The target was a bacterial CoA pyrophosphatase, or possibly one domain of it: MDDPWSPARLLPEPPPDNGAQQAAVLAPLYEDGDDLRLVLIRRPLHMPTHGGDIAFPGGKPQPGERPLDTALREAREEVGIEPAKVEVLGYLPAIHTVSYPRLVVPVVGRLPGVPSLRPDPNEVDRIHTPTIGFLLDETRWRTESWKGHQVFVFDLDGDTLWGATARMVRRLIGLESYR

The starting binder was a 72-residue minibinder: IELESHIKYLRFKEIAKTDPADFTLAQLERYIRRVEDLLRELANDPGAVAKRARMRRYLRRLRAAYRRKAGQ

Predicted complex (target, then binder):
């Protein structure tokens, strides 16, 4: 049943730490006029895995880190977002990546205004800041089959938004429901 | 403005590109309810005056389309 009005209901807490292999990402939002913008990055083409992928800032935890700690640390390192300036709004449900089952915890955060991003070229070769209005246009989404899985695909100005990141985006903006 | 309400307003703007006559009766009923709910959520936001006015104008069109289809 299509319900175009069911945006994410953010969870107040991340999932319990049930083991190894959890990653965390920050989904950074900021107001720009009457719209909202989302910060996405493109991984350098030469990375051993995920080269050229569109992702949220993020990565694997260091010892003792909670998902919020990981997400904020990685966002500062990769694009220069200051942790103290992030208003944490909550969490999306954890999601498995398409290629290999790794659990990713999305942290949703608001920035105080248009950020002055400083990409680390070792982790980021392009920054995208699409508006939520642009991402809500369902005519720009399509479904493709990838290794037996149906995946959503979005053309992000010549780059391809897909996989777990696309699902996180769709859940955040209400194009995909979750429970 | 809360994030959830802001995203709902952006979805309203996307939906409002459609002439209500092109919606089914079920879609009209759902969208009328959603716009009414969002108007209540934003009722006390002094920064949302223009948003509420836009939503009320479209809501009148939704209701008119609903009455026409329900009367058939």

The site combined a hydrophobic surface, including target Leu29, Leu36, Leu89, Ile132 and Ile173, with a loop carrying Trp5 and the acidic residues Asp3, Glu31, Asp34 and Asp137. The binder met it mainly through its first helix. All structures and changes in binding described here were computed, and none was measured experimentally. Each variant was compared with its parent, the best design at that point.

The first variant changed binder His6 to Phe and Arg11 to Gln, both in the first helix. Predicted affinity rose, and this design became the parent. Phe6 gave up a hydrogen bond to the backbone of target Asp34 but lay against Asp34 and Asp35 as well as Glu31 and Leu36. The shorter, neutral Gln11 kept the arginine's hydrogen bonds to the target backbone at Pro4 and Ile173. Binder Ile1, Lys8 and Tyr9 also gained hydrogen bonds. Neither change could be credited alone.

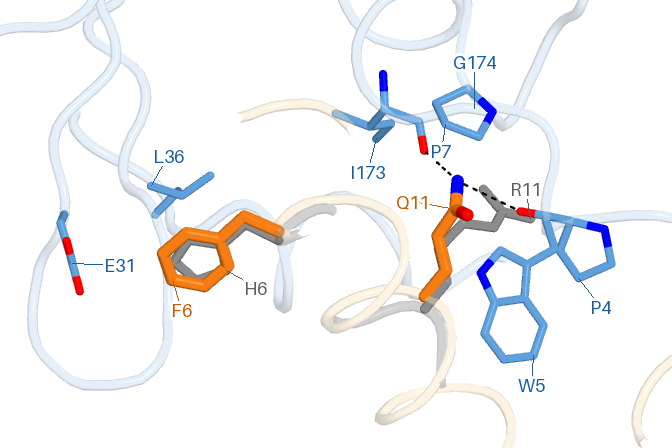
His6 to Phe and Arg11 to Gln, with old side chains gray, new ones orange, and target residues including Trp5, Glu31, Leu36 and Ile173 blue. These views use one predicted model apiece and draw its polar contacts as dashes; the text goes by what most predictions agree on, which may be fewer bonds.

Changing Arg34 to Lys in the binder's second helix left predicted affinity about the same, and the parent was kept. Both side chains formed a salt bridge with target Asp3 and touched Trp5, so either positive group seemed to serve.

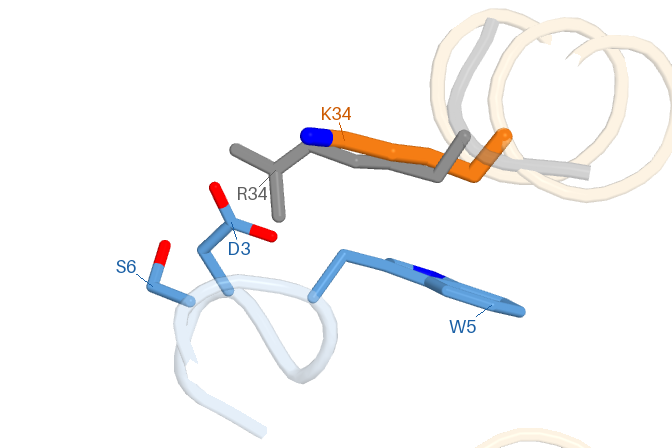
Arg34 to Lys beside target Asp3, Trp5 and Ser6.

The next variant combined Ile15 to Val in the first helix with Leu38 to Lys in the second. It was predicted to destabilize the complex severely and was dropped. In the parent, Ile15 rested on target Trp5, which Leu38 only grazed. The variant could not be placed reliably. A shorter side chain may have covered the tryptophan less well, or the new charge may have disturbed the binder's own packing.

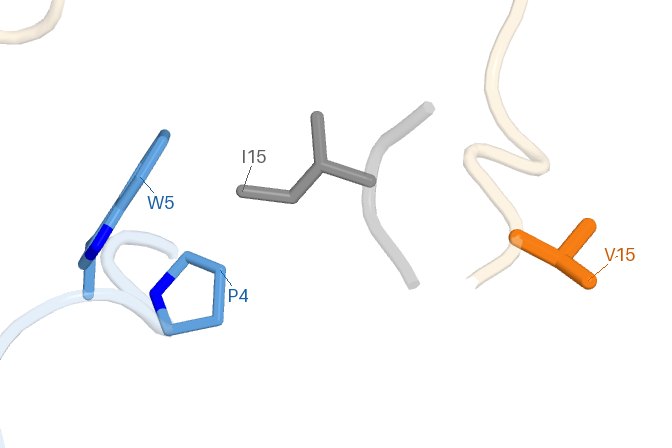
Ile15 to Val, overlaid on the parent's pose, near target Pro4 and Trp5.

With binder Leu3 changed to Phe and Arg34 to Met, predicted affinity fell steeply, and the parent stood. Leu3, early in the first helix, had fitted against target Leu29 and Leu89, while Arg34 had paired with Asp3. No dependable arrangement emerged to show whether the bulkier ring, the lost charge or both were responsible.

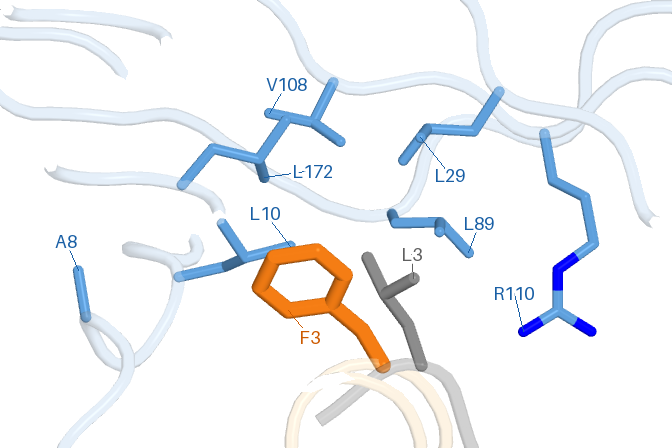
Leu3 to Phe, overlaid on the parent's pose, among target Leu10, Leu29, Leu89 and Val108.

When Lys13 in the first helix was changed to Ala, the modelled interface deteriorated sharply, and the change was discarded. The lysine had held target Asp34 through both a salt bridge and a hydrogen bond to its backbone. A methyl side chain can supply neither, which probably explains why the binder no longer had a well-defined position.

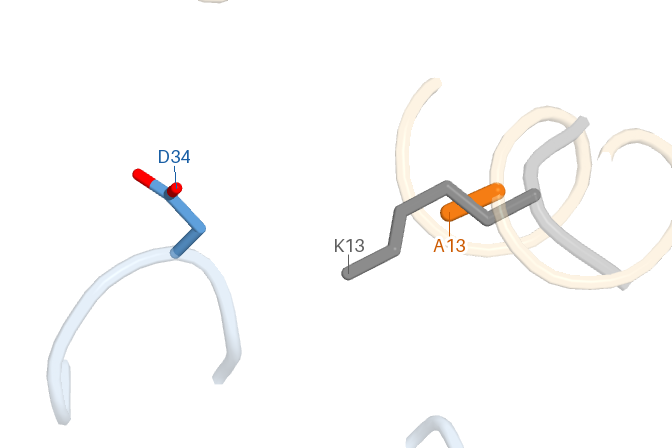
Lys13 to Ala beside target Asp34.

Changing Lys8 to Val, in the same helix, was predicted to destabilize the complex greatly, so the lysine stayed. It had lain against target Trp5 and Pro7 and made a backbone hydrogen bond to Trp5. The variant's placement was uncertain, but short, branched valine may have reached this loop poorly or suited the helix less well.

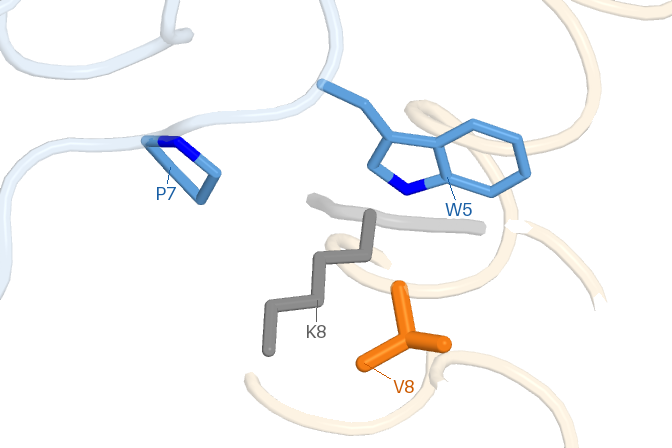
Lys8 to Val, overlaid on the parent's pose, near target Trp5 and Pro7.

Binder Glu2, just ahead of the first helix, was changed to Pro. The modelled interface improved, and Pro2 was carried forward. Both residues merely brushed target Arg110, so the contacts did not explain the gain. Proline often suits the start of a helix and may have steadied the backbone.

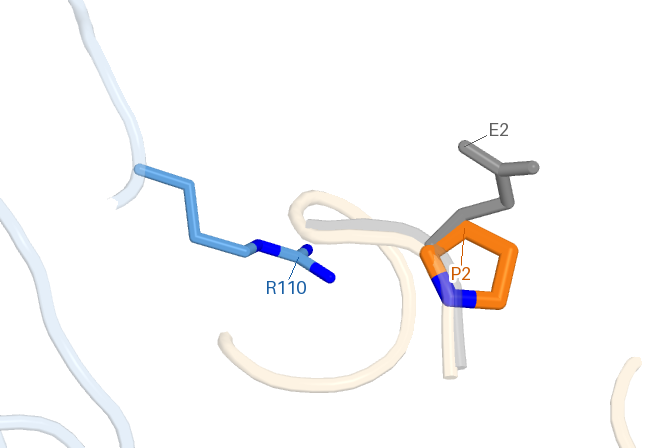
Glu2 to Pro near target Arg110.

Changing Glu14 to Gln in the first helix raised predicted affinity and gave a new parent. The glutamate had placed a negative charge close to target Asp137. Glutamine, similar in size but neutral, presumably relieved that repulsion. It also touched target Leu136 and hydrogen-bonded to the backbone of Gly133.

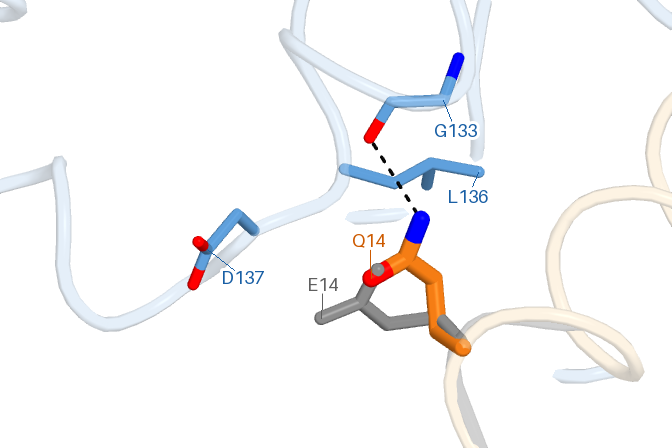
Glu14 to Gln beside target Gly133, Leu136 and Asp137.

Binder Leu3 was then changed to Glu. Predicted affinity fell far below that of the parent, which was retained. The leucine had nestled against target Leu29 and Leu89, whereas the variant found no convincing fit. The likely cause was the cost of burying a carboxylate among hydrocarbon side chains.

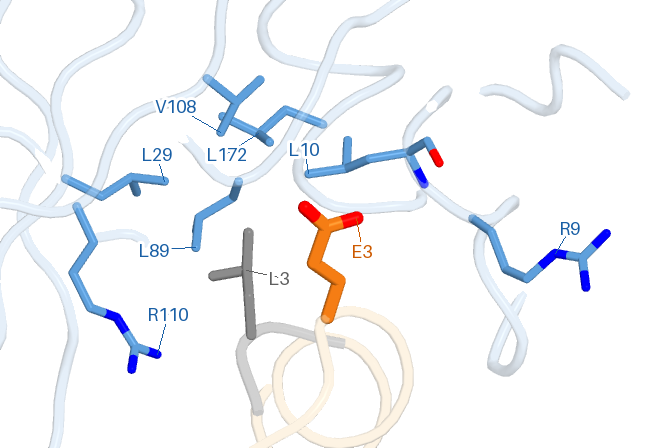
Leu3 to Glu, overlaid on the parent's pose, among target Leu10, Leu29, Leu89 and Arg110.

A variant changing binder Phe6 to Ile and Leu10 to Glu was predicted to destabilize the complex strongly and was set aside. Ile6 kept only target Leu36 of the ring's former partners. Glu10 brought a charge against hydrophobic target Leu36 and Ile132, and binder Tyr9 and Lys51 lost their hold on Asp34. Either change could have caused the decline.

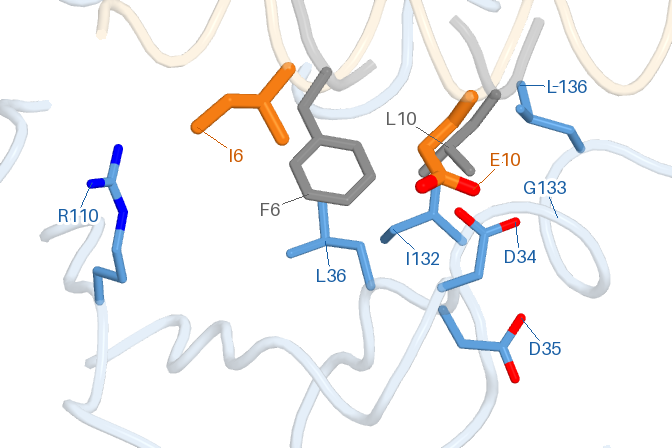
Phe6 to Ile and Leu10 to Glu near target Asp34, Asp35, Leu36 and Ile132.

Changing binder Phe6 to Trp and Gln14 to Arg made little difference to predicted affinity, and neither change was kept. Trp6 preserved the ring's contacts and added a hydrogen bond to target Glu31. Arg14 formed a salt bridge with target Asp137, and its backbone partner shifted from Gly133 to Leu136. The added contacts thus brought no net gain, for reasons the structure left unclear.

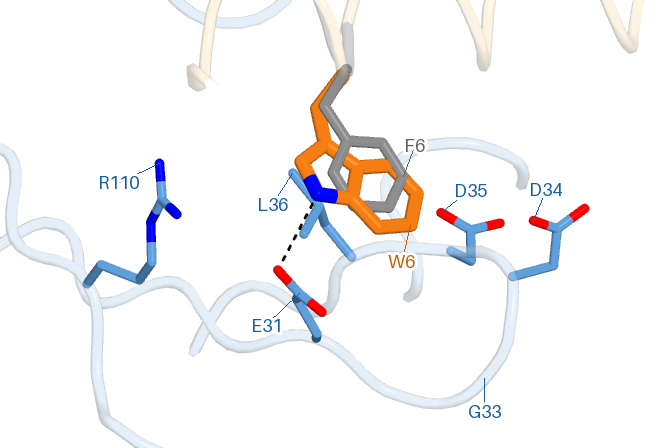
Phe6 to Trp beside target Glu31, Asp34, Asp35 and Leu36.

Phe12 to Leu in the first helix was paired with Glu29 to Lys in the second. The pair was predicted to stabilize the complex, and both entered the parent. Direct contacts offered no reason: Leu12 lost the ring's contact with target Trp5, and position 29 had no lasting partner before or after. Binder Lys13 and Gln14 lost hydrogen bonds, but Arg30 gained a salt bridge with target Asp3. A more positive second helix may have suited that acidic neighbor.

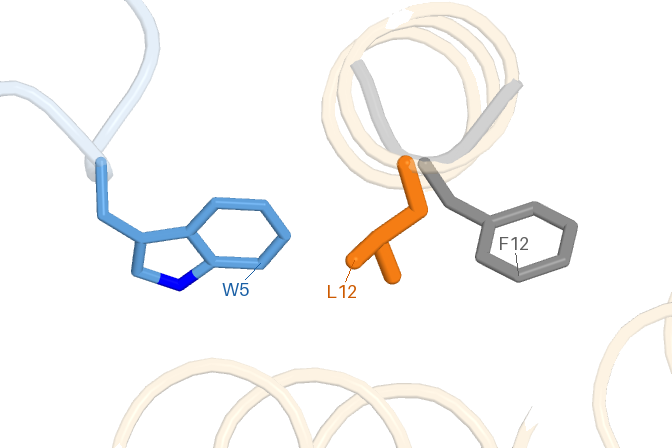
Phe12 to Leu near target Trp5.

With binder Phe6 changed to Tyr and Arg34 to Met, the modelled interface improved, and both changes were adopted. Tyr6 still lay against target Glu31, Asp35 and Leu36 and added a hydrogen bond to Glu31, while Met34 gave up the salt bridge to Asp3. The new bond may have helped, although Trp6 had made a similar one without net benefit. Tolerance of Met34 here suggested that Phe3 had caused the earlier decline, though this parent also had Arg30 to engage Asp3.

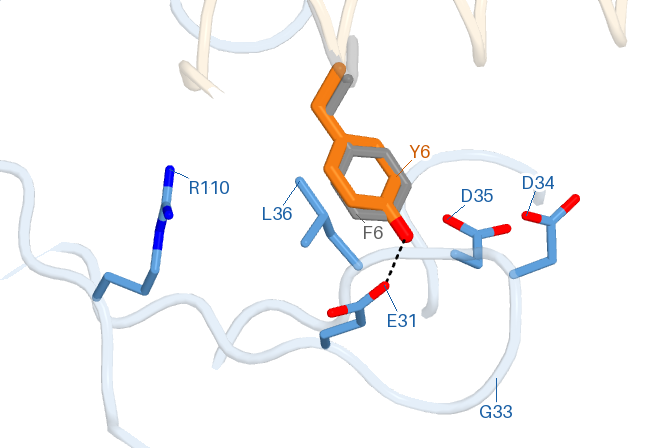
Phe6 to Tyr beside target Glu31, Asp34, Asp35 and Leu36.

Changing Tyr9 to Ser in the first helix caused a large fall in predicted affinity, and the tyrosine was retained. It had both leaned on target Asp34 and hydrogen-bonded to it, whereas serine appeared too short to reach. Binder Tyr6 also lost its bond to target Glu31, suggesting a wider loosening.

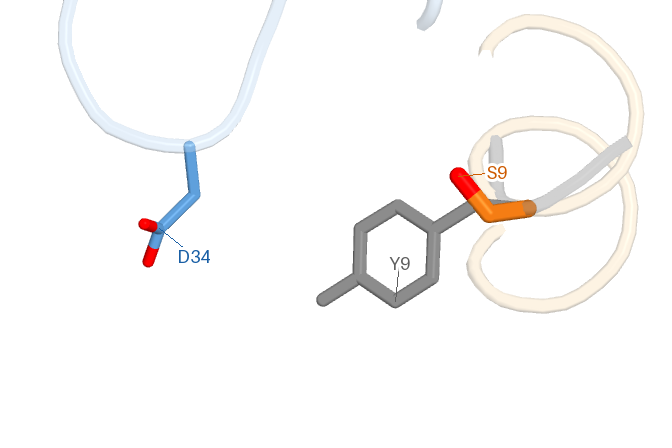
Tyr9 to Ser near target Asp34.

At the binder's amino terminus, Ile1 was changed to Val. Predicted affinity was essentially unchanged, and the parent remained. Both residues bonded to target Arg110 through their backbone, so the side chain probably mattered little.

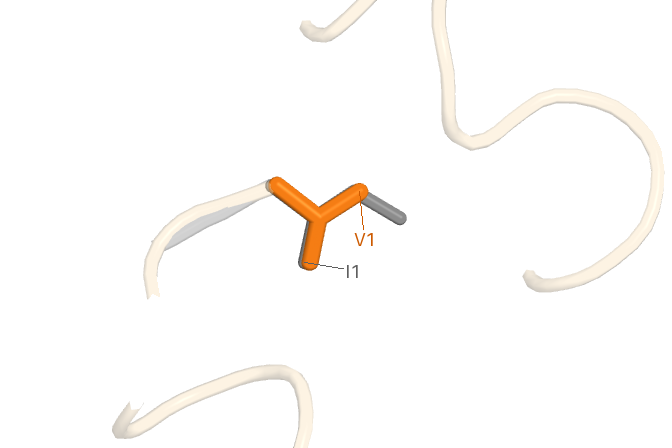
Ile1 to Val, with no target residue near enough to be drawn.

The best design overall carried Glu2 to Pro, His6 to Tyr, Arg11 to Gln, Phe12 to Leu, Glu14 to Gln, Glu29 to Lys and Arg34 to Met, and its predicted affinity was far above that of the start. Its sequence was: IPLESYIKYLQLKQIAKTDPADFTLAQLKRYIRMVEDLLRELANDPGAVAKRARMRRYLRRLRAAYRRKAGQ

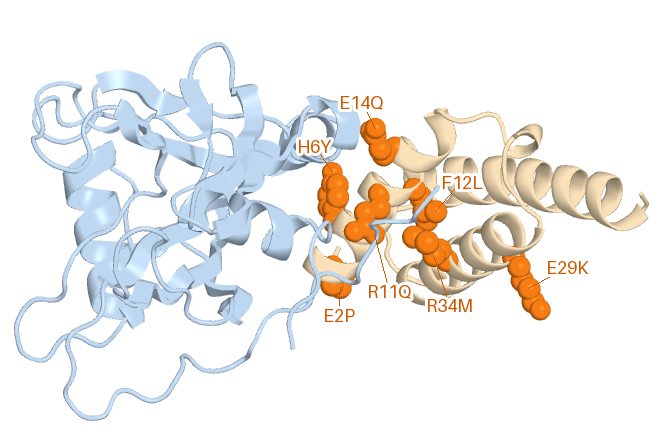
The final complex, with the target pale blue, the binder pale orange and side chains that differ from the start as orange spheres.

Against this target, the predictions favored a first helix presenting aliphatic side chains to the hydrophobic surface: binder Leu3 against target Leu29 and Leu89, Ile7 against Ile132 and Ile173, Leu10 against Leu36 and Ile132, and Ile15 against Trp5. The better designs had an aromatic ring at position 6, with tyrosine reaching target Glu31 in the best, and a glutamine at position 11 bonding to the target backbone. Proline was preferred to glutamate at position 2.

Around that core, the predictions favored partners for the target's acids. Binder Tyr9 and Lys13 both engaged Asp34, and trimming either was very costly. Binder Lys51 and Arg54 added positive charge there, while Gln27, Arg30 and Tyr31 met target Asp3. The predictions argued against an acid at binder position 3 or 14 and against valine at position 8. Less certainly, because they were tested only in pairs, they also disfavored Phe3, Ile6, Glu10, Val15 and Lys38 in the binder.